How does a small protein grip a surface that combines the edge of a β-strand, greasy side chains and scattered charges? Backbone groups need hydrogen-bond partners, nonpolar patches need cover, and charges need water or a countercharge. That is the problem posed by this site on a VOC domain-containing protein from Paenibacillus. Nothing here is measured; every structure and outcome is a computed prediction.

The target sequence, possibly one domain of the protein: MTGAKHGEIARRSGELKEPRLVIRVDDVEGMIERIMQSGGKIIKQRTEIAEIGMVYASFEDTEGNIVNIVGDM

The starting binder, 75 residues long: QHELSYIPTLDVRNGKVSKRKVRRFIRRLKRRSIRYLRSKGAPRRRIKRLVDNLDKLEKFLYSILGISEDEDDDD

Predicted complex (target, then binder):
Amino acid sequence: MTGAKHGEIARRSGELKEPRLVIRVDDVEGMIERIMQSGGKIIKQRTEIAEIGMVYASFEDTEGNIVNIVGDM
Amino acid sequence: QHELSYIPTLDVRNGKVSKRKVRRFIRRLKRRSIRYLRSKGAPRRRIKRLVDNLDKLEKFLYSILGISEDEDDDD
């Protein structure tokens, strides 16, 4: 098989996602509330990674942009 | 304690975020994303849609961070 030197072969899960970005906040739970109040949608629920004391979540803004949130527990 | 250095990250801890910081972050994200899409041969319409979406994301960030669009940057 040839042809896959630099990019990625098209994936079945749909189009390639262009930007990936992260917002680092003091309070993930509080930010989730503000996001929902502004019309955003939570896509990945608040998840704790206890081993490193971190929390993450993901949301979609009103235009469909996907954003990741991280913070300390 | 370094974060992921290759993923654009906007740090808003301790309330140290300004309109200028958000605007700069969005501008850098636009520039990197346009360069990437052009390298993949994306049509102009897709690039324009990305830019428009990131402009909307910028305004959404102002809302969730409590930043007024009339707010001057603070040094």
């Amino acid at each position: 098989m040839t042809g896959a030197k630099h990019g990625e072969i098209a994936r079945r899960s749909g189009e390639l996602k262009e930007p990936r970005l992260v917002i680092r906040v003091d309070d993930v739970e509080g930010m989730i509330e503000r996001i929902m109040q502004s019309g955003g949608k939570i896509i990945k629920q608040r998840t704790e990674i206890a081993e490193i004391g971190m929390v993450y979540a993901s949301f979609e803004d009103t235009e469909g942009n996907i954003v990741n949130i991280v913070g300390d527990m | 304690q370094h974060e992921l250095s290759y993923i654009p990250t906007l740090d808003v801890r301790n309330g140290k975020v300004s309109k200028r910081k958000v605007r700069r972050f969005i501008r850098r994200l636009k520039r990197r994303s346009i360069r990437y899409l052009r390298s993949k041969g994306a049509p102009r319409r897709r690039i324009k849609r990305l830019v428009d979406n990131l402009d909307k994301l910028e305004k959404f960030l102002y809302s969730i961070l409590g930043i007024s669009e009339d707010e001057d940057d603070d040094d």

The binder is modelled with a strand along target V22 and R24, its first helix near target P19, and its second helix reaching target I35 and F59. Each design makes several replacements in the baseline, the best binder so far, so the effect of any one is an inference.

What do R13L, L57M and I64A do to the strength of the complex? They weaken it greatly, by prediction. In the baseline, loop residue R13 lies along target R24, V25 and D26. On the second helix, L57 meets target L21, D61, N65 and V67, and I64 covers target M31, R34 and I35. The variant cannot be placed reliably, so its contacts are unknown, though alanine would offer that last patch little cover.

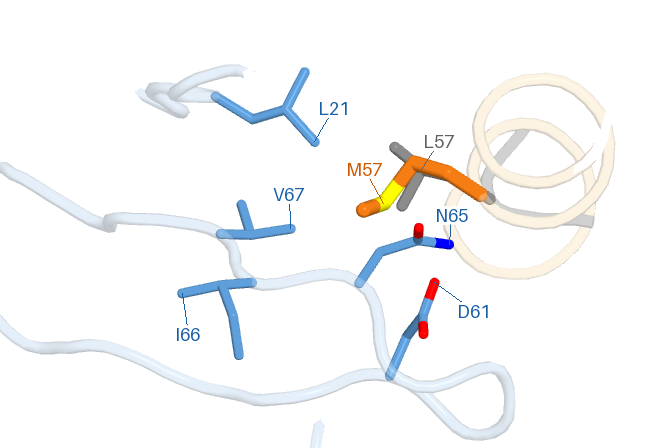
L57M near target L21, D61, N65 and V67, with the old side chain gray, the new one orange and target residues blue. Only one of the repeated predictions is pictured each time, with dashes for its possible hydrogen bonds; the description keeps to bonds found in a majority of the models.

If we swap in I7Y, L10K and R46Y, does the binder hold on any differently? Yes, it is predicted to lose much of its hold. I7 rests against target L21, the L10 backbone pairs with target V22 and R24, and R46 forms a salt bridge with target E18. Again no dependable pose emerges. Tyrosine cannot supply that bridge, and lysine brings charge to a formerly nonpolar strand position; either could matter.

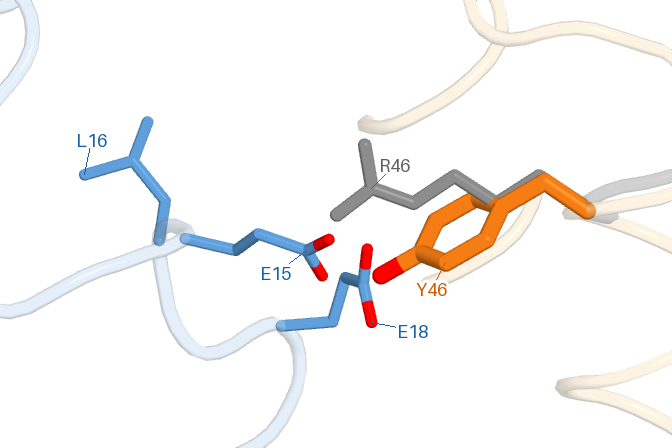
R46Y near target E15, L16 and E18, with the variant laid onto the earlier design's pose.

Is the design with E3V, K56A and L65A a gain, a loss or neutral? A predicted loss. Binder position 3 has no lasting contact either way, and alanine at 56 still touches target E63. Binder L65 grazes target M31, while A65 grazes target R34. These small shifts explain little, although removing a positive charge beside a glutamate may cost some attraction.

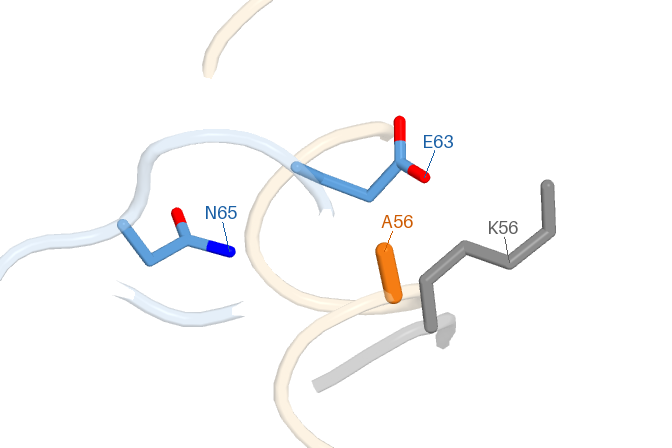
K56A beside target E63 and N65.

Up, down or flat: where do R13K, S63N and I64L take binding? Far down, in the model. K13 only brushes target D26, giving up arginine's contact with target R24 and V25, and N63 loses the serine's hydrogen bond to target S38. L64 keeps the isoleucine's partners, but binder F60 slips off target I35. Similar chemistry seems not to guarantee a similar fit.

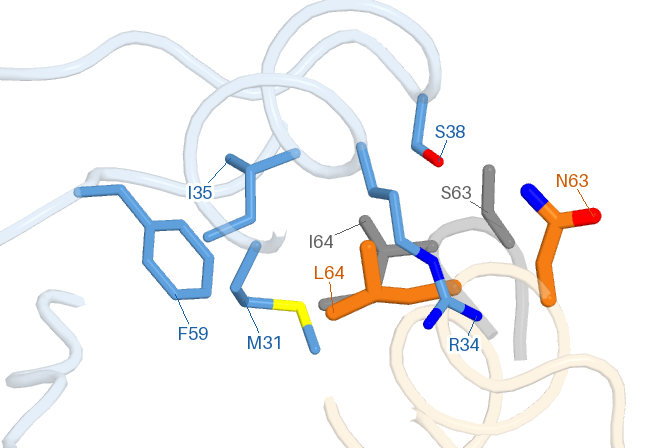
I64L and S63N with target M31, R34, I35, S38 and F59.

Are V12T, K40H and L57Y a good idea for binding? A bad one, with a steep predicted drop. T12 keeps its backbone bond to target R24 but loses valine's contact with target I23 and V25, a greasy spot probably ill suited to a hydroxyl. H40 finds target L16. Y57 bonds to the backbone of target I66 but leaves target D61, and binder N53 loses its bond to target N65.

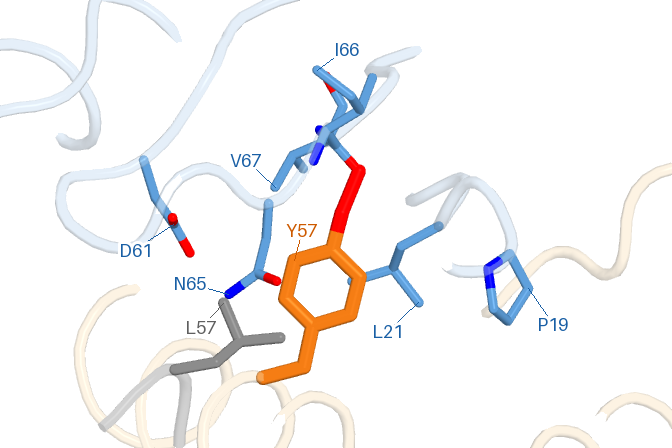
L57Y among target L21, D61, N65, I66 and V67.

How do R13Q, S63T and I64V change the strength of the complex? They are predicted to weaken it severely. The variant has no trustworthy pose from which to read contacts. Glutamine may not match arginine's reach along target R24 to D26, while threonine adds a methyl beside target S38 and valine removes carbon from the patch around target M31.

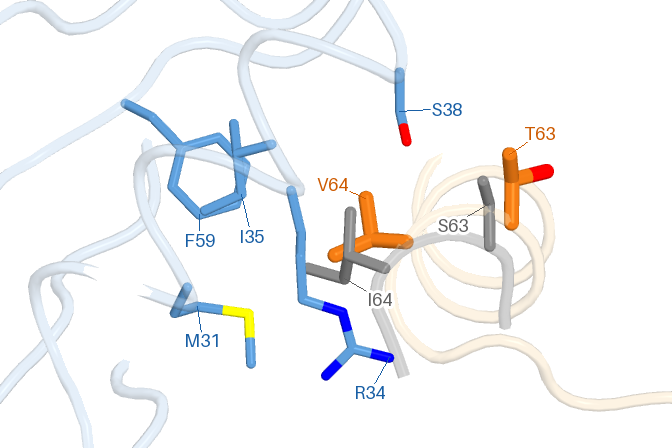
I64V and S63T near target M31, R34, I35 and S38.

With T9I, L10F and S33R swapped in, does the grip change? Yes, the computed grip loosens. I9 touches target V22 as threonine does, F10 preserves the strand pairing, and R33 makes fuller contact with target P19 than serine. Only the contact of binder L57 with target V67 disappears, which leaves the decline largely unexplained.

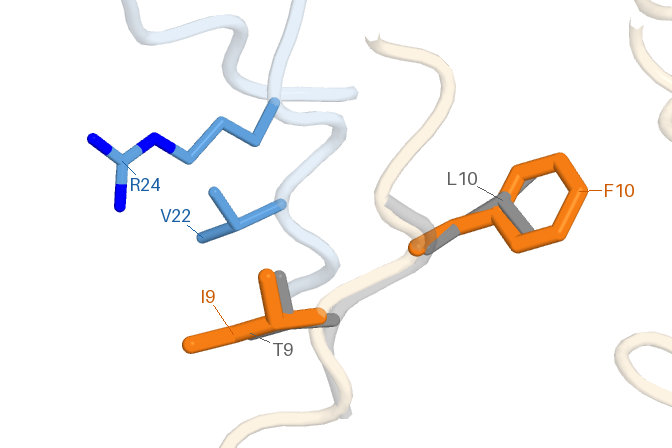
L10F and T9I alongside target V22 and R24.

Gain, loss or neutral: which describes P8A, N14G and Y36W? A predicted gain, and all three enter the baseline. Alanine has the backbone NH that proline lacks, and A8 bonds to target R20 as well as V22; binder Y6 also pairs with target R20. G14 retains the backbone bond to target D26. On the first helix, where tyrosine skims target L16, W36 spreads across target L16 to P19. Longer strand pairing and broader cover could both help.

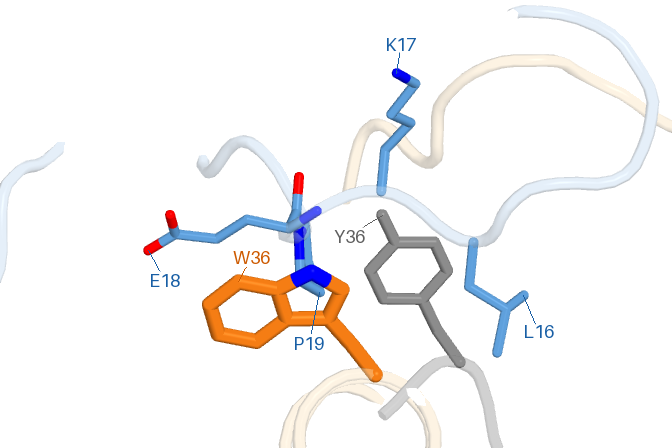
Y36W beside target L16, K17, E18 and P19.

Does binding go up, down or stay flat with R35E, F60V and I64F? Sharply down, by prediction. Binder F60 sits among target I35, S38, G40, F59, D61 and T62, and valine keeps steady contact with none of them. F64 reaches target S38 and F59, apparently without compensating, and binder L57 leaves target D61 and N65. E35 loses a faint touch on target L16. The vacated aromatic site is the likeliest cause.

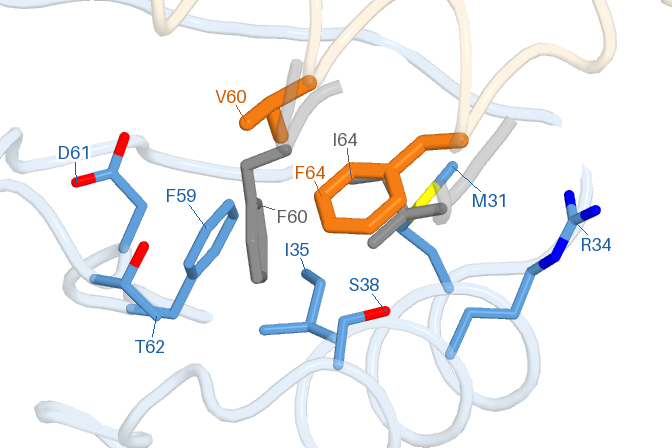
I64F and F60V with target M31, I35, S38, F59, D61 and T62.

What about Y6H, L29F and L65Y: good idea or bad? Bad, as modelled affinity falls a long way. H6 trades target P19 for K17 and R20, F29 extends from target L21 to P19 and R20, and Y65 settles against target M31. Meanwhile binder D11 leaves target R24, and I64 loses its backbone bond to target R34. The larger rings may gain contact by displacing their neighbours.

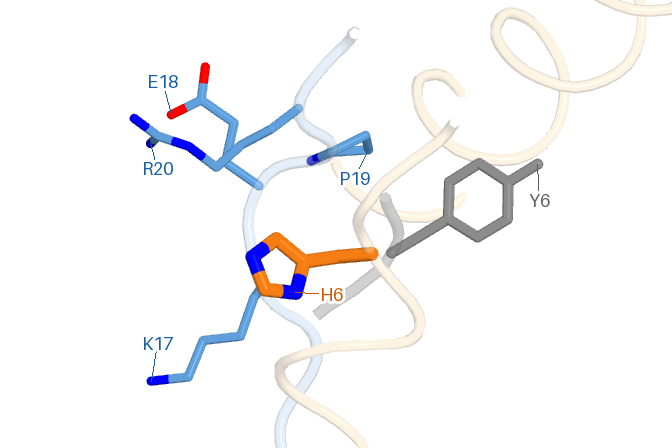
Y6H near target K17, E18, P19 and R20.

What do L4A, L29Y and W36E do to the complex's strength? Nothing notable is predicted, and the baseline stays. A4 gives up only glancing contacts, and Y29 meets target L21 as leucine does. E36 loses all of tryptophan's contact with target L16 to P19. That ring therefore looks dispensable, unless new contacts, of binder L57 with target V67 and I64 with target R34, offset its loss.

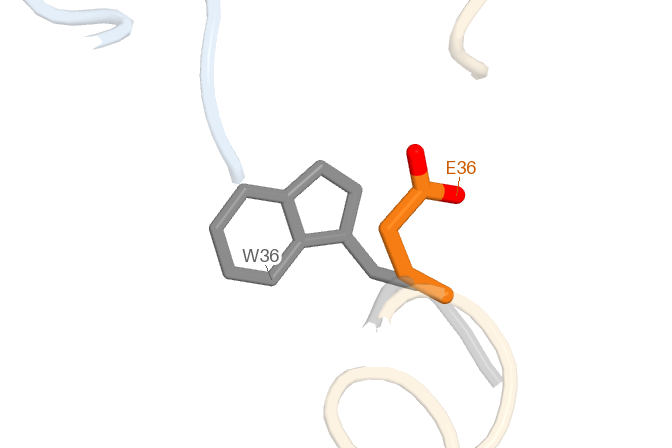
W36E, with the old binder laid onto the new pose and no target residue close enough to be drawn.

If Q1L, L57H and S63L go in, does the binder hold differently? Yes, its predicted hold is far weaker. Binder position 1 stays clear of the target. H57 adds hydrogen bonds to target D61 and N65, while L63 touches target S38 without serine's hydrogen bond. The histidine's new bonds may fail to repay the cost of shedding water, or the lost serine bond may dominate.

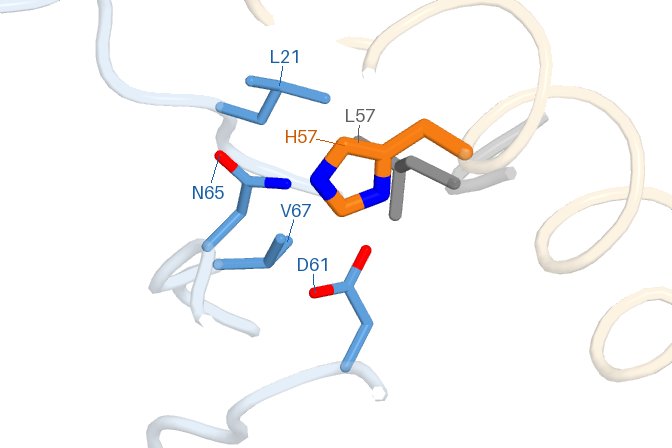
L57H among target L21, D61, N65 and V67.

Do V12W, W36Y and G66E count as gain, loss or neutral? A large predicted loss. W12 keeps target I23 and V25 and reaches M31, but binder I64 loses its bond to target R34, perhaps through crowding. Y36 merely brushes target K17, and E66 loses glycine's light touch on target R34. Since losing tryptophan at 36 is tolerated in the W36E design, suspicion falls more on the other two.

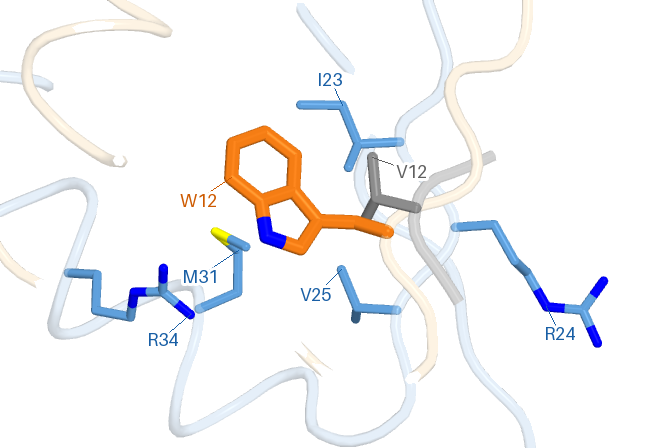
V12W with target I23, R24, V25, M31 and R34.

Up, down or flat for Y6F, D11N and R13M? Down, the model says. F6 keeps its contacts with target P19 and R20, N11 stays against target R24, and M13 follows arginine's path along target R24 to D26. Methionine removes a like-charge pairing with target R24, but asparagine removes a negative charge beside it. Binder W36 also leaves target P19, and S39 leaves target L16. No clear cause stands out.

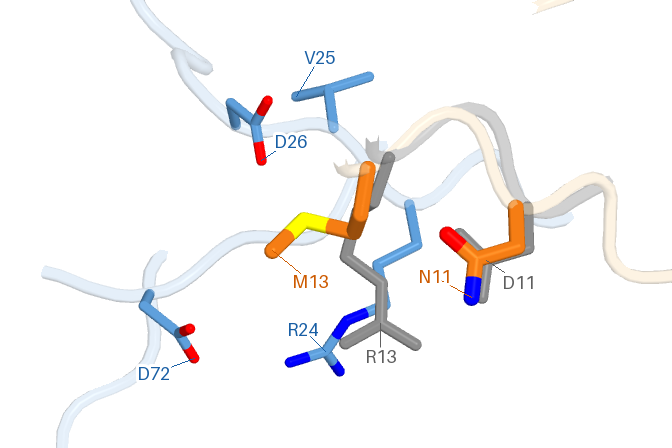
R13M and D11N near target R24, V25 and D26.

Would L10F, V12A and L57K be a good idea? No, binding is expected to drop. F10 maintains the strand's backbone bonds, but A12 no longer reaches target I23 and V25. K57 leaves target D61, touches target L21 and forms a salt bridge with target E18. That bridge may be poor payment for lost nonpolar contact.

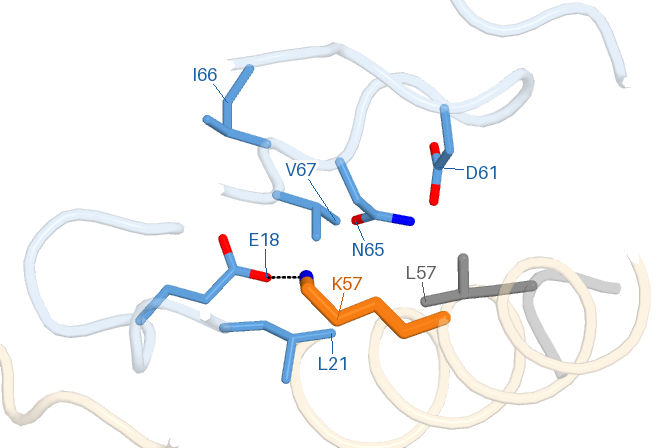
L57K with target E18, L21, D61 and N65.

How is the complex affected by D11Q, V12M and I64V? It is much weaker, by prediction. Q11 still meets target R24. M12 adds target M31 to valine's partners, while V64 loses M31 and the backbone bond to target R34. Binder T9 and R13 come away from target V22 and R24, respectively, suggesting that this redistribution of bulk unsettles the strand.

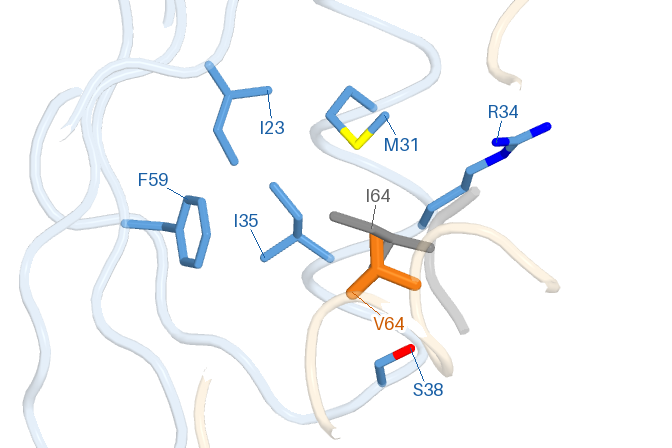
I64V near target I23, M31, R34 and I35.

Does swapping in L4A, R32Q and N53A alter the hold? Not really; it is predicted to be about the same, and the baseline stands. A4 sheds marginal contacts, and Q32 skims target P19 just as arginine does. A53 keeps the hydrogen bond to target N65, which uses the binder's backbone and so needs no asparagine.

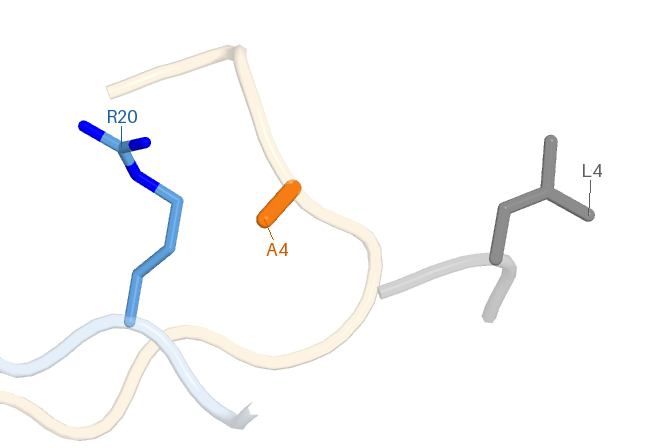
L4A near target R20, with the old binder laid onto the new pose.

How should L10W, G14R and K40R be labelled: gain, loss or neutral? A heavy predicted loss. The binder shifts its pose. W10 touches target I23 but loses the backbone pairing with target V22, and R14 loses glycine's bond to target D26. R40 does not keep lysine's salt bridge to target E15. Extra bulk in the strand and its adjoining loop plausibly pushes the backbone out of alignment.

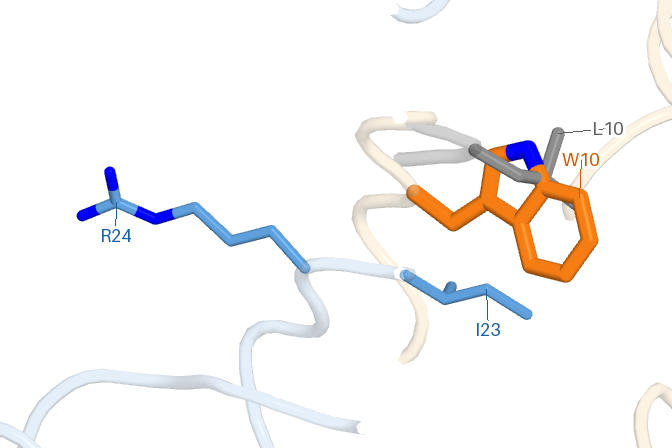
L10W beside target I23 and R24, with the old binder laid onto the new pose.

Which way do S5N, I7P and K48R move binding? Up, by prediction, and all three join the baseline. Where serine only grazes the target, N5 hydrogen-bonds to the backbone of target E15 and K17 and lies against L16. P7 meets target R20 in place of isoleucine's V22, and may stiffen the binder's loop. Position 48 has no steady contact either way. Binder L4 gains target L16, though Y6 loses its bond to target R20.

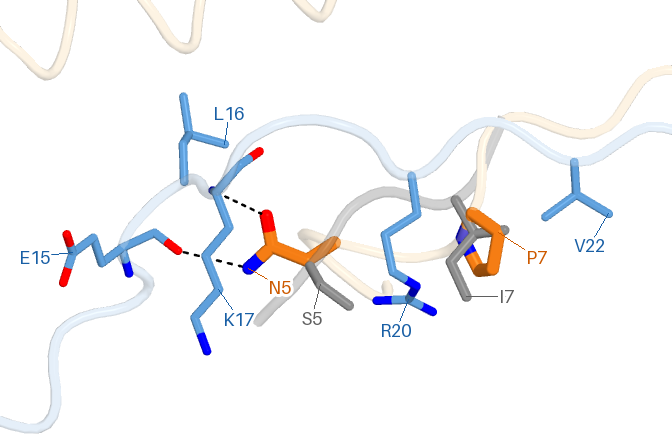
S5N and I7P with target E15, L16, K17, R20 and V22.

This last design is the best overall. It carries S5N, I7P, P8A, N14G, Y36W and K48R, has a confidently modelled interface, and is predicted to bind far better than the start.

Its sequence: QHELNYPATLDVRGGKVSKRKVRRFIRRLKRRSIRWLRSKGAPRRRIRRLVDNLDKLEKFLYSILGISEDEDDDD

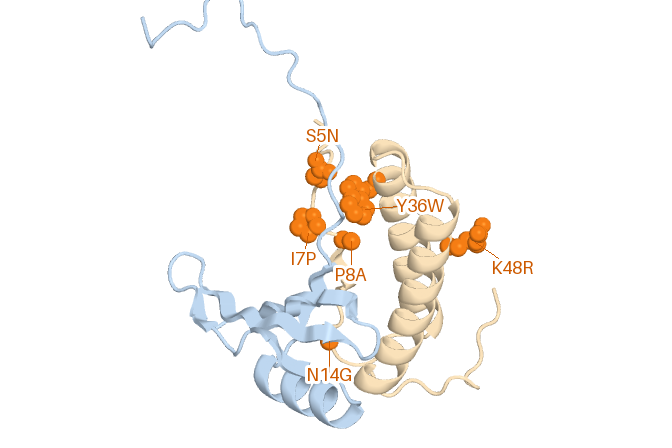
The whole final complex, with the target pale blue, the binder pale orange and side chains that differ from the start as orange spheres.

What, then, does this target want? The predictions favor unbroken backbone pairing from binder positions 8 to 14 along target R20 to D26, with a free NH at 8, leucine at 10 and a compact valine at 12 against target I23 and V25. They favor keeping R13, despite its like charge with target R24. On the second helix they favor L57 beside target D61 and N65, aromatic F60 between target I35 and F59, a small hydroxyl at 63 for target S38, and I64 over target M31 and I35.

Toward target E15 to P19, the favored binder offers an amide at 5 and a lysine at 40, while positions 32, 36 and 53 appear more forgiving. Since replacements always come in groups, these preferences remain inferences. The predictions argue against large side chains at 10, 12 and 14, against shrinking 60 or 64, and against polar substitutes at 12 or 57, even when they bring a new hydrogen bond or salt bridge.